# Nanobody designs against gamma-interferon-inducible lysosomal thiol reductase from Tigriopus californicus

Target sequence: MRVLAWSIFFALNVVSVVHGQSNPVLVELYYESLCPYCQEFFLNQLNGTQNILQDSGIMEVRIYPYGNAQQEQLPDGSWNFTCQHGHRECLGNIAEACILDEAQYDPALFMNVIACMEASNDPADATEACVKQWSKLDYDQINTCREGPKGIKLHHEMGLKTESLDPEHNFVPWIVVDGKHSNDIQNQAQDNLLKFVCESFGGEKPSECQEVKSVWDRMLALYQRIKIDIL

Starting nanobody, numbered sequentially along the chain: EVQLVESGGGLVQAGESLRLSCAASGSITTIDITGWYRQPPGKQREGVAAILSNGTTDYAESVKGRFAISKANAKNTVYLQMNSLRPEDTAVYYCKVLYEERTYWGQGTQVTVSS

This is the structural model for those sequences.
Amino acid sequence: MRVLAWSIFFALNVVSVVHGQSNPVLVELYYESLCPYCQEFFLNQLNGTQNILQDSGIMEVRIYPYGNAQQEQLPDGSWNFTCQHGHRECLGNIAEACILDEAQYDPALFMNVIACMEASNDPADATEACVKQWSKLDYDQINTCREGPKGIKLHHEMGLKTESLDPEHNFVPWIVVDGKHSNDIQNQAQDNLLKFVCESFGGEKPSECQEVKSVWDRMLALYQRIKIDIL
Amino acid sequence: EVQLVESGGGLVQAGESLRLSCAASGSITTIDITGWYRQPPGKQREGVAAILSNGTTDYAESVKGRFAISKANAKNTVYLQMNSLRPEDTAVYYCKVLYEERTYWGQGTQVTVSS
Repeated sequence: MRVLAWSIFFALNVVSVVHGQSNPVLVELYYESLCPYCQEFFLNQLNGTQNILQDSGIMEVRIYPYGNAQQEQLPDGSWNFTCQHGHRECLGNIAEACILDEAQYDPALFMNVIACMEASNDPADATEACVKQWSKLDYDQINTCREGPKGIKLHHEMGLKTESLDPEHNFVPWIVVDGKHSNDIQNQAQDNLLKFVCESFGGEKPSECQEVKSVWDRMLALYQRIKIDIL
Repeated sequence: EVQLVESGGGLVQAGESLRLSCAASGSITTIDITGWYRQPPGKQREGVAAILSNGTTDYAESVKGRFAISKANAKNTVYLQMNSLRPEDTAVYYCKVLYEERTYWGQGTQVTVSS
């Protein structure tokens, strides 16, 4: 019986060691395809941060194209959308939702394509070129999706997710981190996402958090990853 | 071959703005990366900003919110808008490009910010 007590203490120590890893920081972006501030966040913060951190495992990213759109169910059970920046924004949102679905919501597969589209004056029009240049995704599947009822369904589901936000969003880009939104979270994540994620991570910070790489070295790394992913 | 010409440097007062240009010569199509470096007096050259061909930008922490890099694709020209300039921004500014797997440097343009 006294040997059993020793074994229990040893097992508790082993269990403690197994719980040593922390969960990644979950970053959720609620946006719309023609918002200039959303485009700025993609190009200045999100794409670069994803590239720096993608091998570290400390950040998980989810994005939701819908933003300040509104939706109305039609008599046939389909959906009509009204988008803040006009019909072309709805088409851009739908195209991006279709890309997310084809990429199985994996940022390693979709982020460069979405960034390419968001760098355009018309994301919907840029879809074919961006998909073909920056990914191995099947453009024909994406095009069928965005021109048909699947694209409408995906955008409706993005709307349900966006409309369920608590607190309700009242601007875009709307940034939620680990299920929370506040002015402090929004401002810090929008100003320097890499720093915010690195400070929010509860575990040992990877070397990527130390910002020792030059601006050029960070950009070269991103360029080289884009080339590898396209091949 | 690519030649880079920087322009727009000069002497300004603290708090003023300058716009630098980096123009690439020749019949070139797509520059993959354009970056700006600066070399302060007596210090090593340091990266300031960069822009990728897809429009993605990045900045050194010391210039975020004050500097903006942009490009005019039709002109093969990249701009650095420098706002709210400080004496510590005094440096020779160089552009650097990646084109067809090779890097090229400009000759530099002097920026002097007086207090």

All structures and binding effects described here came from computation, and none was measured.

## Design 1: L52V

Leu52, in the binder's CDR2, packed against Met219, Leu222 and Tyr223 on a helix near the target's C-terminus. In the presence of L52V, predicted binding appeared diminished relative to the starting design, which remained the baseline. The variant had no reliable pose. Valine is also hydrophobic, but it is shorter and branches next to the backbone, so it probably could not reach all three residues.

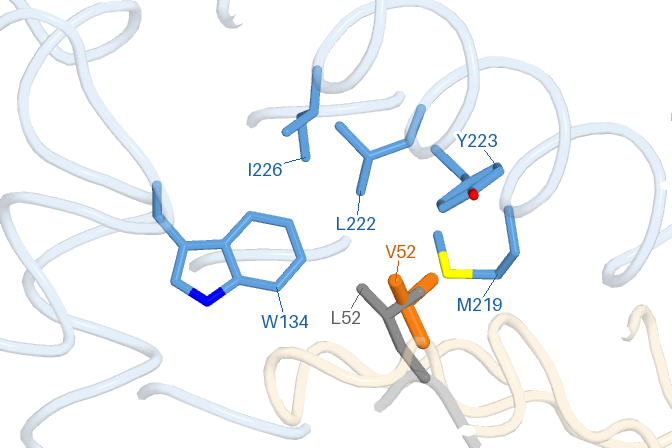
L52V beside target Trp134, Met219, Leu222, Tyr223 and Ile226, with the old side chain gray, the new one orange and target residues blue. Here and below, any dashes link polar atoms that lie close in one sampled model; the description keeps to bonds found in a majority of the models.

## Design 2: S53R

Ser53 of CDR2 only grazed target Trp134. In the S53R variant, the modelled bond with the target was about as strong as in the baseline, and the mutation was not kept. Arg53 formed no lasting contact, which suggested an edge position where a long, charged side chain could lie in solvent.

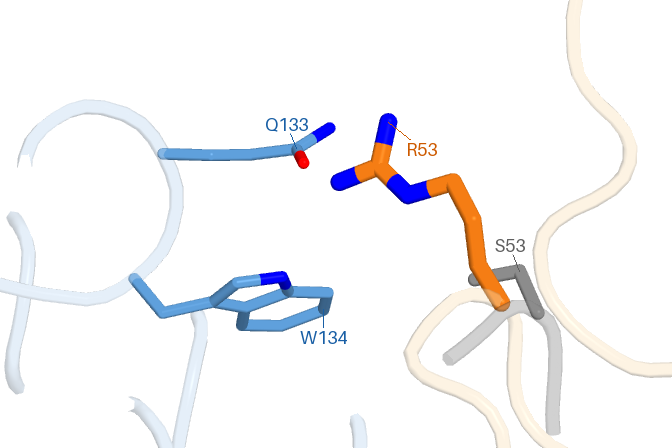
S53R near target Gln133 and Trp134.

## Design 3: I33D

Ile33 of CDR1 rested against four residues of the target helix: Trp216, Met219, Leu220 and Tyr223. The binder with I33D was expected to bind far less avidly than the baseline, and could not be placed on the target with confidence. Aspartate probably gave up the hydrophobic packing while bringing a charge into a patch with little to compensate it.

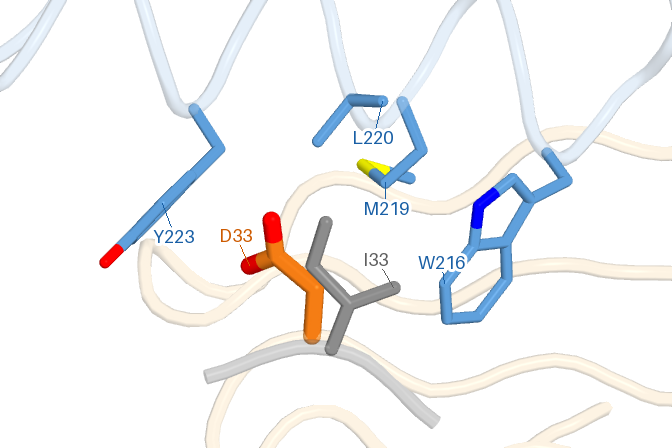
I33D, overlaid on the baseline pose, with target Trp216, Met219, Leu220 and Tyr223.

## Design 4: I33N

This design put asparagine, polar but uncharged, in place of the same isoleucine and its four hydrophobic contacts. Applied to the baseline, I33N strongly disfavored predicted binding and gave no dependable pose. Charge alone was therefore unlikely to explain the aspartate result. Both mutations pointed to a need for nonpolar surface here, and Ile33 stayed.

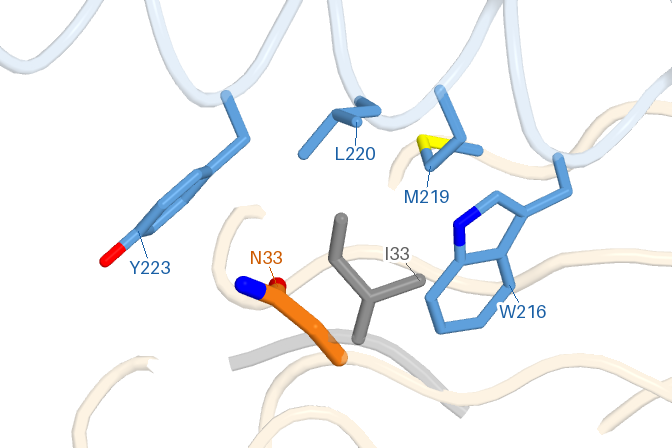
I33N, overlaid on the baseline pose, with target Trp216, Met219, Leu220 and Tyr223.

## Design 5: N54D

Asn54 of CDR2 lay against target Trp134. When N54D was compared with the baseline for predicted binding, the advantage went to the baseline. The variant's placement was uncertain. Aspartate is nearly the same shape as asparagine, so the likely cost was chemical: a carboxylate is harder to strip of water and is a poor partner for an aromatic face.

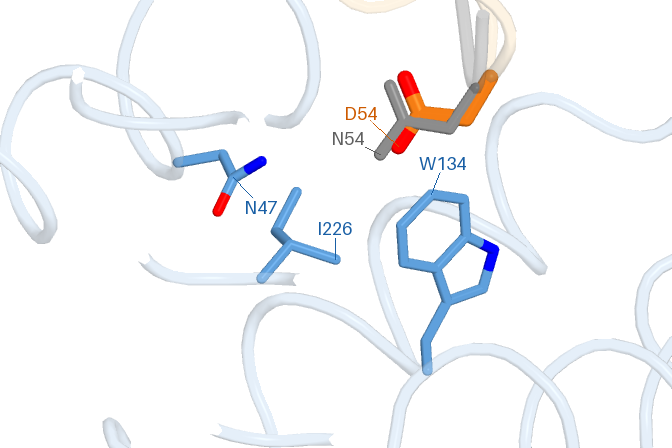
N54D, overlaid on the baseline pose, with target Asn47, Trp134 and Ile226.

## Design 6: D32L

Asp32 of CDR1 both hydrogen-bonded to target Tyr223 and packed against it. Following D32L, the complex showed essentially unchanged predicted binding, and the baseline was retained. Leu32 still leaned on the tyrosine, but the hydrogen bond was gone and the binder's Ile33 lost its own contact with that ring. Added hydrophobic surface may have roughly offset those losses.

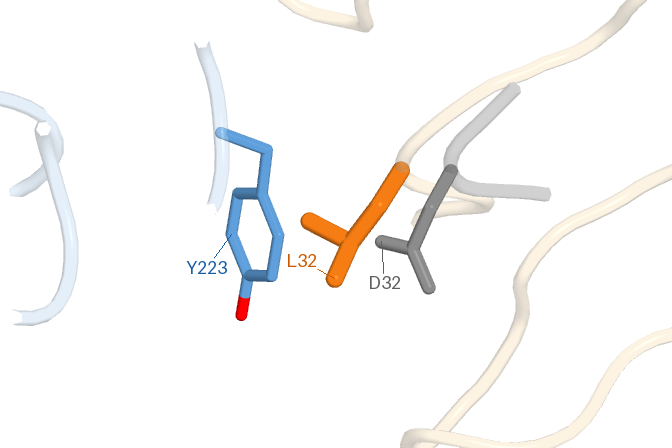
D32L beside target Tyr223.

## Design 7: T57S

Thr57 of CDR2 made a backbone-to-backbone hydrogen bond with target Leu43. In the presence of T57S, computed binding appeared largely unaffected, so threonine stayed. Ser57 only brushed target Met219 and no longer showed the bond to Leu43. The contacts did not explain why that loss cost so little, although the threonine methyl group seemed dispensable.

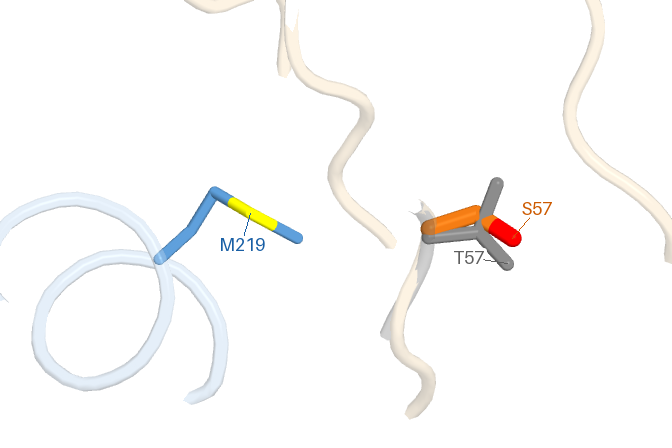
T57S near target Met219, with the earlier binder overlaid on the variant's pose.

## Design 8: A50Y

Ala50 of CDR2 sat against target Met219. In the A50Y variant, the predicted bond with the target was much weaker than in the baseline, and no clear binding pose emerged. Where a methyl group already reached the target, a tyrosine ring probably had no room and held the helix away.

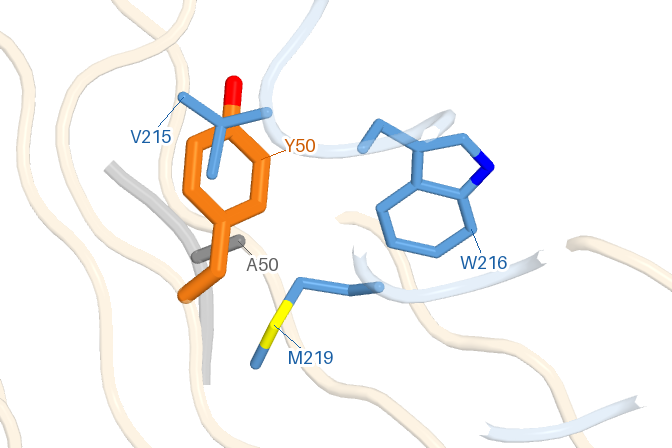
A50Y near target Val215, Trp216 and Met219.

## Design 9: G35W

Gly35, at the end of CDR1, made only glancing contact with target Trp216. The binder with G35W was predicted to bind far less avidly than the baseline, with no trustworthy pose. Glycine's small contribution need not have meant there was space to fill. Its lack of a side chain may have left the hollow that the target's tryptophan needed.

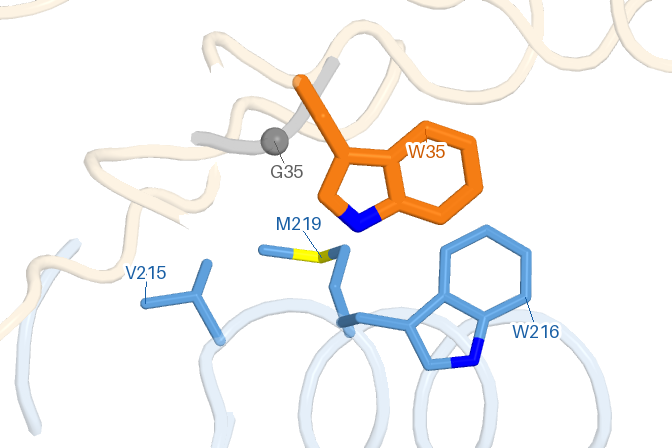
G35W near target Val215, Trp216 and Met219.

## Design 10: E101I

Glu101 of CDR3 hydrogen-bonded to target Tyr223 and formed a salt bridge with target Lys227. Applied to the baseline, E101I disfavored computed binding and left the pose in doubt. Isoleucine can make neither interaction, which suggested that this edge of the hydrophobic patch needed a polar partner. The starting design was still the baseline.

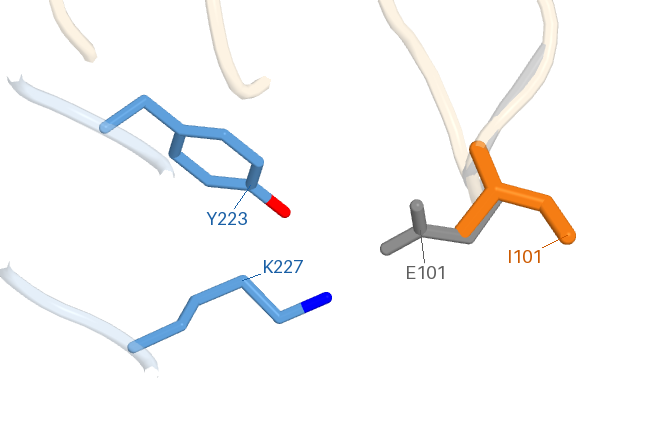
E101I, overlaid on the baseline pose, with target Tyr223 and Lys227.

## Design 11: K96P

Lys96, at the base of CDR3, packed against target Trp216. In predicted binding, K96P against the baseline gave a clear advantage to the variant, which became the new baseline.

Pro96 kept the Trp216 contact, and the binder's Thr103 joined it. Farther away, binder Thr56 gained packing against target Asn47, and framework Glu61 gained a backbone hydrogen bond with target Glu211. A compact, uncharged ring may have suited the tryptophan better than a flexible lysine, and may also have stiffened the loop. The distant gains suggested a small resettling of the whole binder.

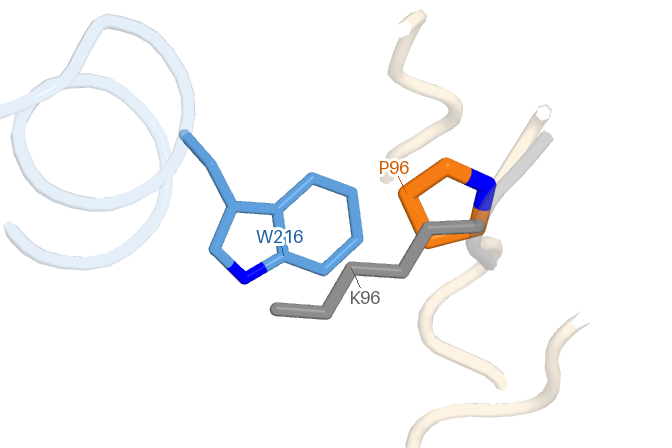
K96P beside target Trp216.

## Design 12: L98V

Leu98 of CDR3 bridged target Trp216 and Tyr223. Following L98V, the complex showed impaired predicted binding relative to the K96P baseline, so leucine was kept. Val98 reached only Trp216. The binder also lost the hydrogen bond from Glu101 to Tyr223, the packing of Thr103 on Trp216 and the bond between Glu61 and Glu211. Leucine's extra length probably let it span both rings and steady the surrounding contacts.

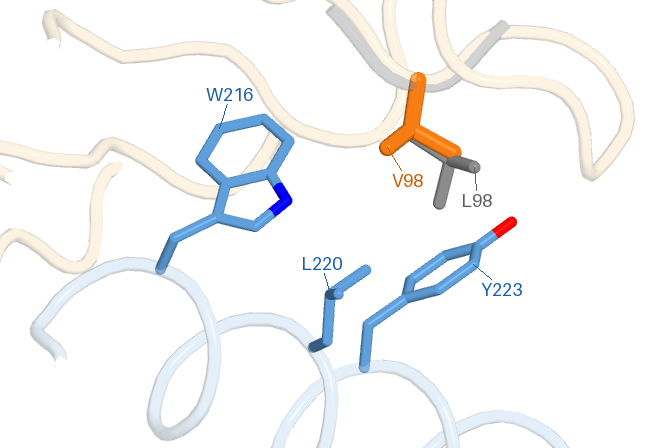
L98V near target Trp216, Leu220 and Tyr223.

## Design 13: T57A

In the K96P baseline, binder Thr57 had its backbone bond with target Leu43 and also hydrogen-bonded to target Asn44. In the presence of T57A, predicted binding appeared greatly enhanced, and K96P/T57A became the baseline.

Ala57 preserved the backbone bond and packed against Asn44, while the binder's Tyr59 gained a hydrogen bond to that asparagine. A small side chain without a hydroxyl may have let CDR2 settle closer and freed Asn44 for the tyrosine. Serine, which retains the hydroxyl, had brought no predicted gain, though it was tried before K96P and the comparison was imperfect.

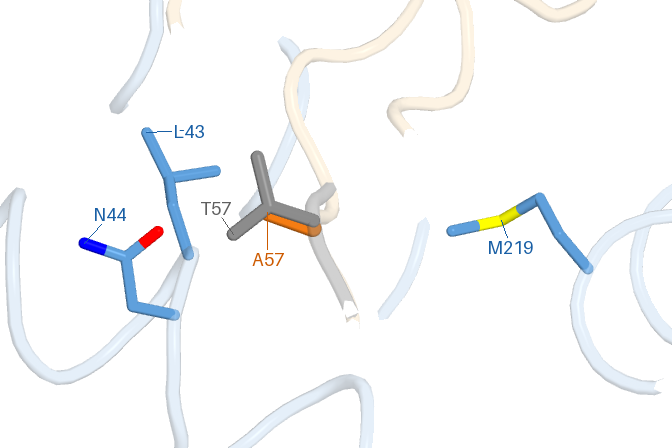
T57A near target Leu43, Asn44 and Met219.

## Design 14: N54D

N54D was tried again on K96P/T57A, where binder Asn54 now hydrogen-bonded to the backbone of target Asn112 and packed against Cys116 and Trp134. In this variant, the modelled bond with the target was far weaker than in the baseline, and the pose was unreliable. Aspartate lacks the amide group that could donate a hydrogen bond to a backbone carbonyl. The more enclosed setting probably also made its charge costlier than before.

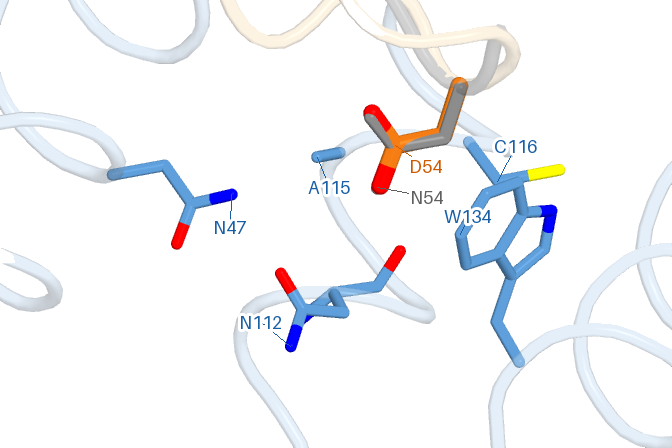
N54D, overlaid on the baseline pose, with target Asn47, Asn112, Ala115, Cys116 and Trp134.

## Design 15: G55D

Gly55 of CDR2 lightly touched target Leu43 and Ala119. The binder with G55D was expected to bind much less avidly than the baseline, and its position on the target was unresolved. Aspartate would have added bulk and charge beside two nonpolar residues. It may also have strained a turn that relied on glycine's flexibility, and this one mutation could not separate those effects.

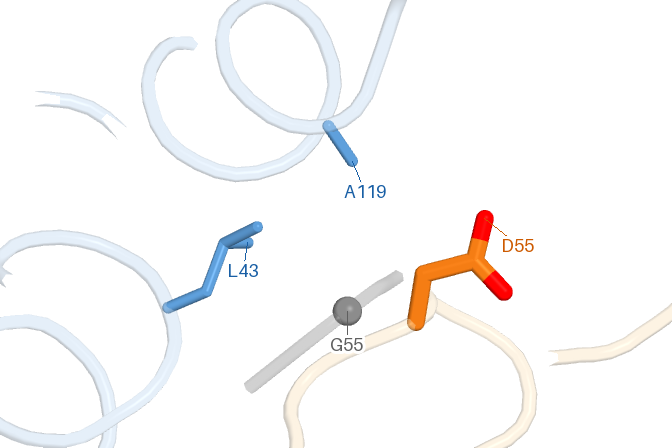
G55D near target Leu43 and Ala119.

## Design 16: L52A

In the K96P/T57A baseline, binder Leu52 touched target Trp134 as well as Met219, Leu222 and Tyr223. Applied to that baseline, L52A strongly disfavored predicted binding and yielded no credible pose. Alanine probably left a cavity among the four residues. As with valine earlier, a shorter hydrophobic side chain seemed unable to stand in for leucine.

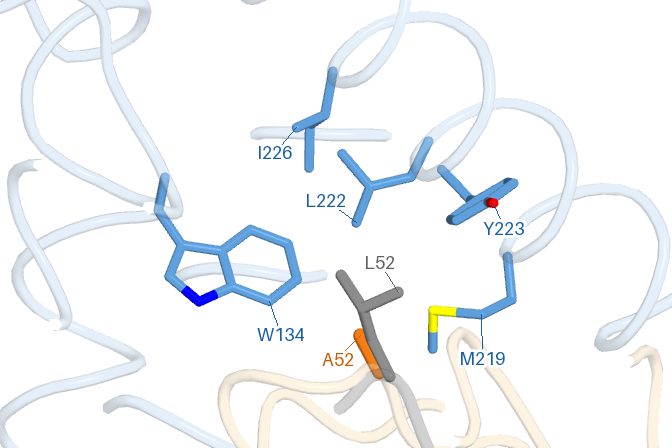
L52A, overlaid on the baseline pose, with target Trp134, Met219, Leu222, Tyr223 and Ile226.

## The resulting design and what the predictions favored

The best design overall was K96P/T57A, which had a confidently modelled interface and far better predicted binding than the starting nanobody.

Final sequence: EVQLVESGGGLVQAGESLRLSCAASGSITTIDITGWYRQPPGKQREGVAAILSNGTADYAESVKGRFAISKANAKNTVYLQMNSLRPEDTAVYYCPVLYEERTYWGQGTQVTVSS

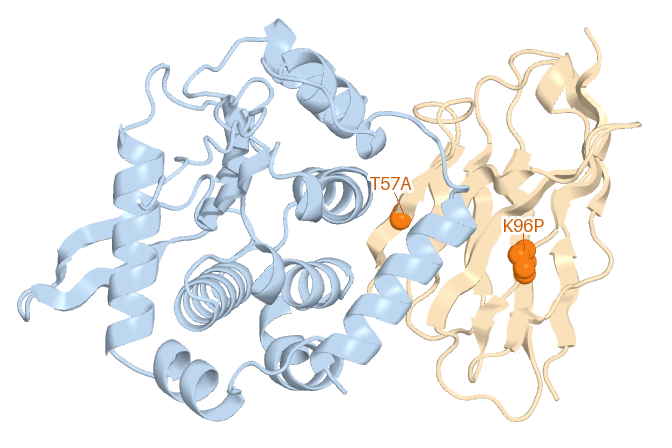
The whole K96P/T57A complex, with the target pale blue, the binder pale orange and the mutated side chains as orange spheres.

The core of the modelled interface was the target helix bearing Trp216, Met219, Leu220, Leu222 and Tyr223. Against it, the predictions favored hydrophobic side chains of well-matched length: isoleucine at binder position 33, leucine at 52 and 98, and proline over lysine at 96. They also favored keeping Gly35 and Ala50 small, probably to leave room for the helix.

Around target Leu43, Asn44, Asn112 and Trp134, the predictions favored small or neutral CDR2 residues: Asn54 with its amide, Gly55, and Ala57 with its backbone bond to Leu43. On the CDR3 side, Glu101 was preferred over isoleucine, and it kept its hydrogen bond to Tyr223 in the final model, though not its salt bridge. Binder Tyr37 packed on target Trp216, Asp58 paired with target Arg218, and Glu61 and Lys64 hydrogen-bonded to target Asn192, but none of these was mutated, so their importance was untested. Positions 32 and 53 each tolerated a very different side chain without gain.

The predictions argued against polar residues at binder position 33, shorter side chains at 52 or 98, aromatic bulk at 35 or 50, aspartate at 54 or 55, and loss of the polar group at 101.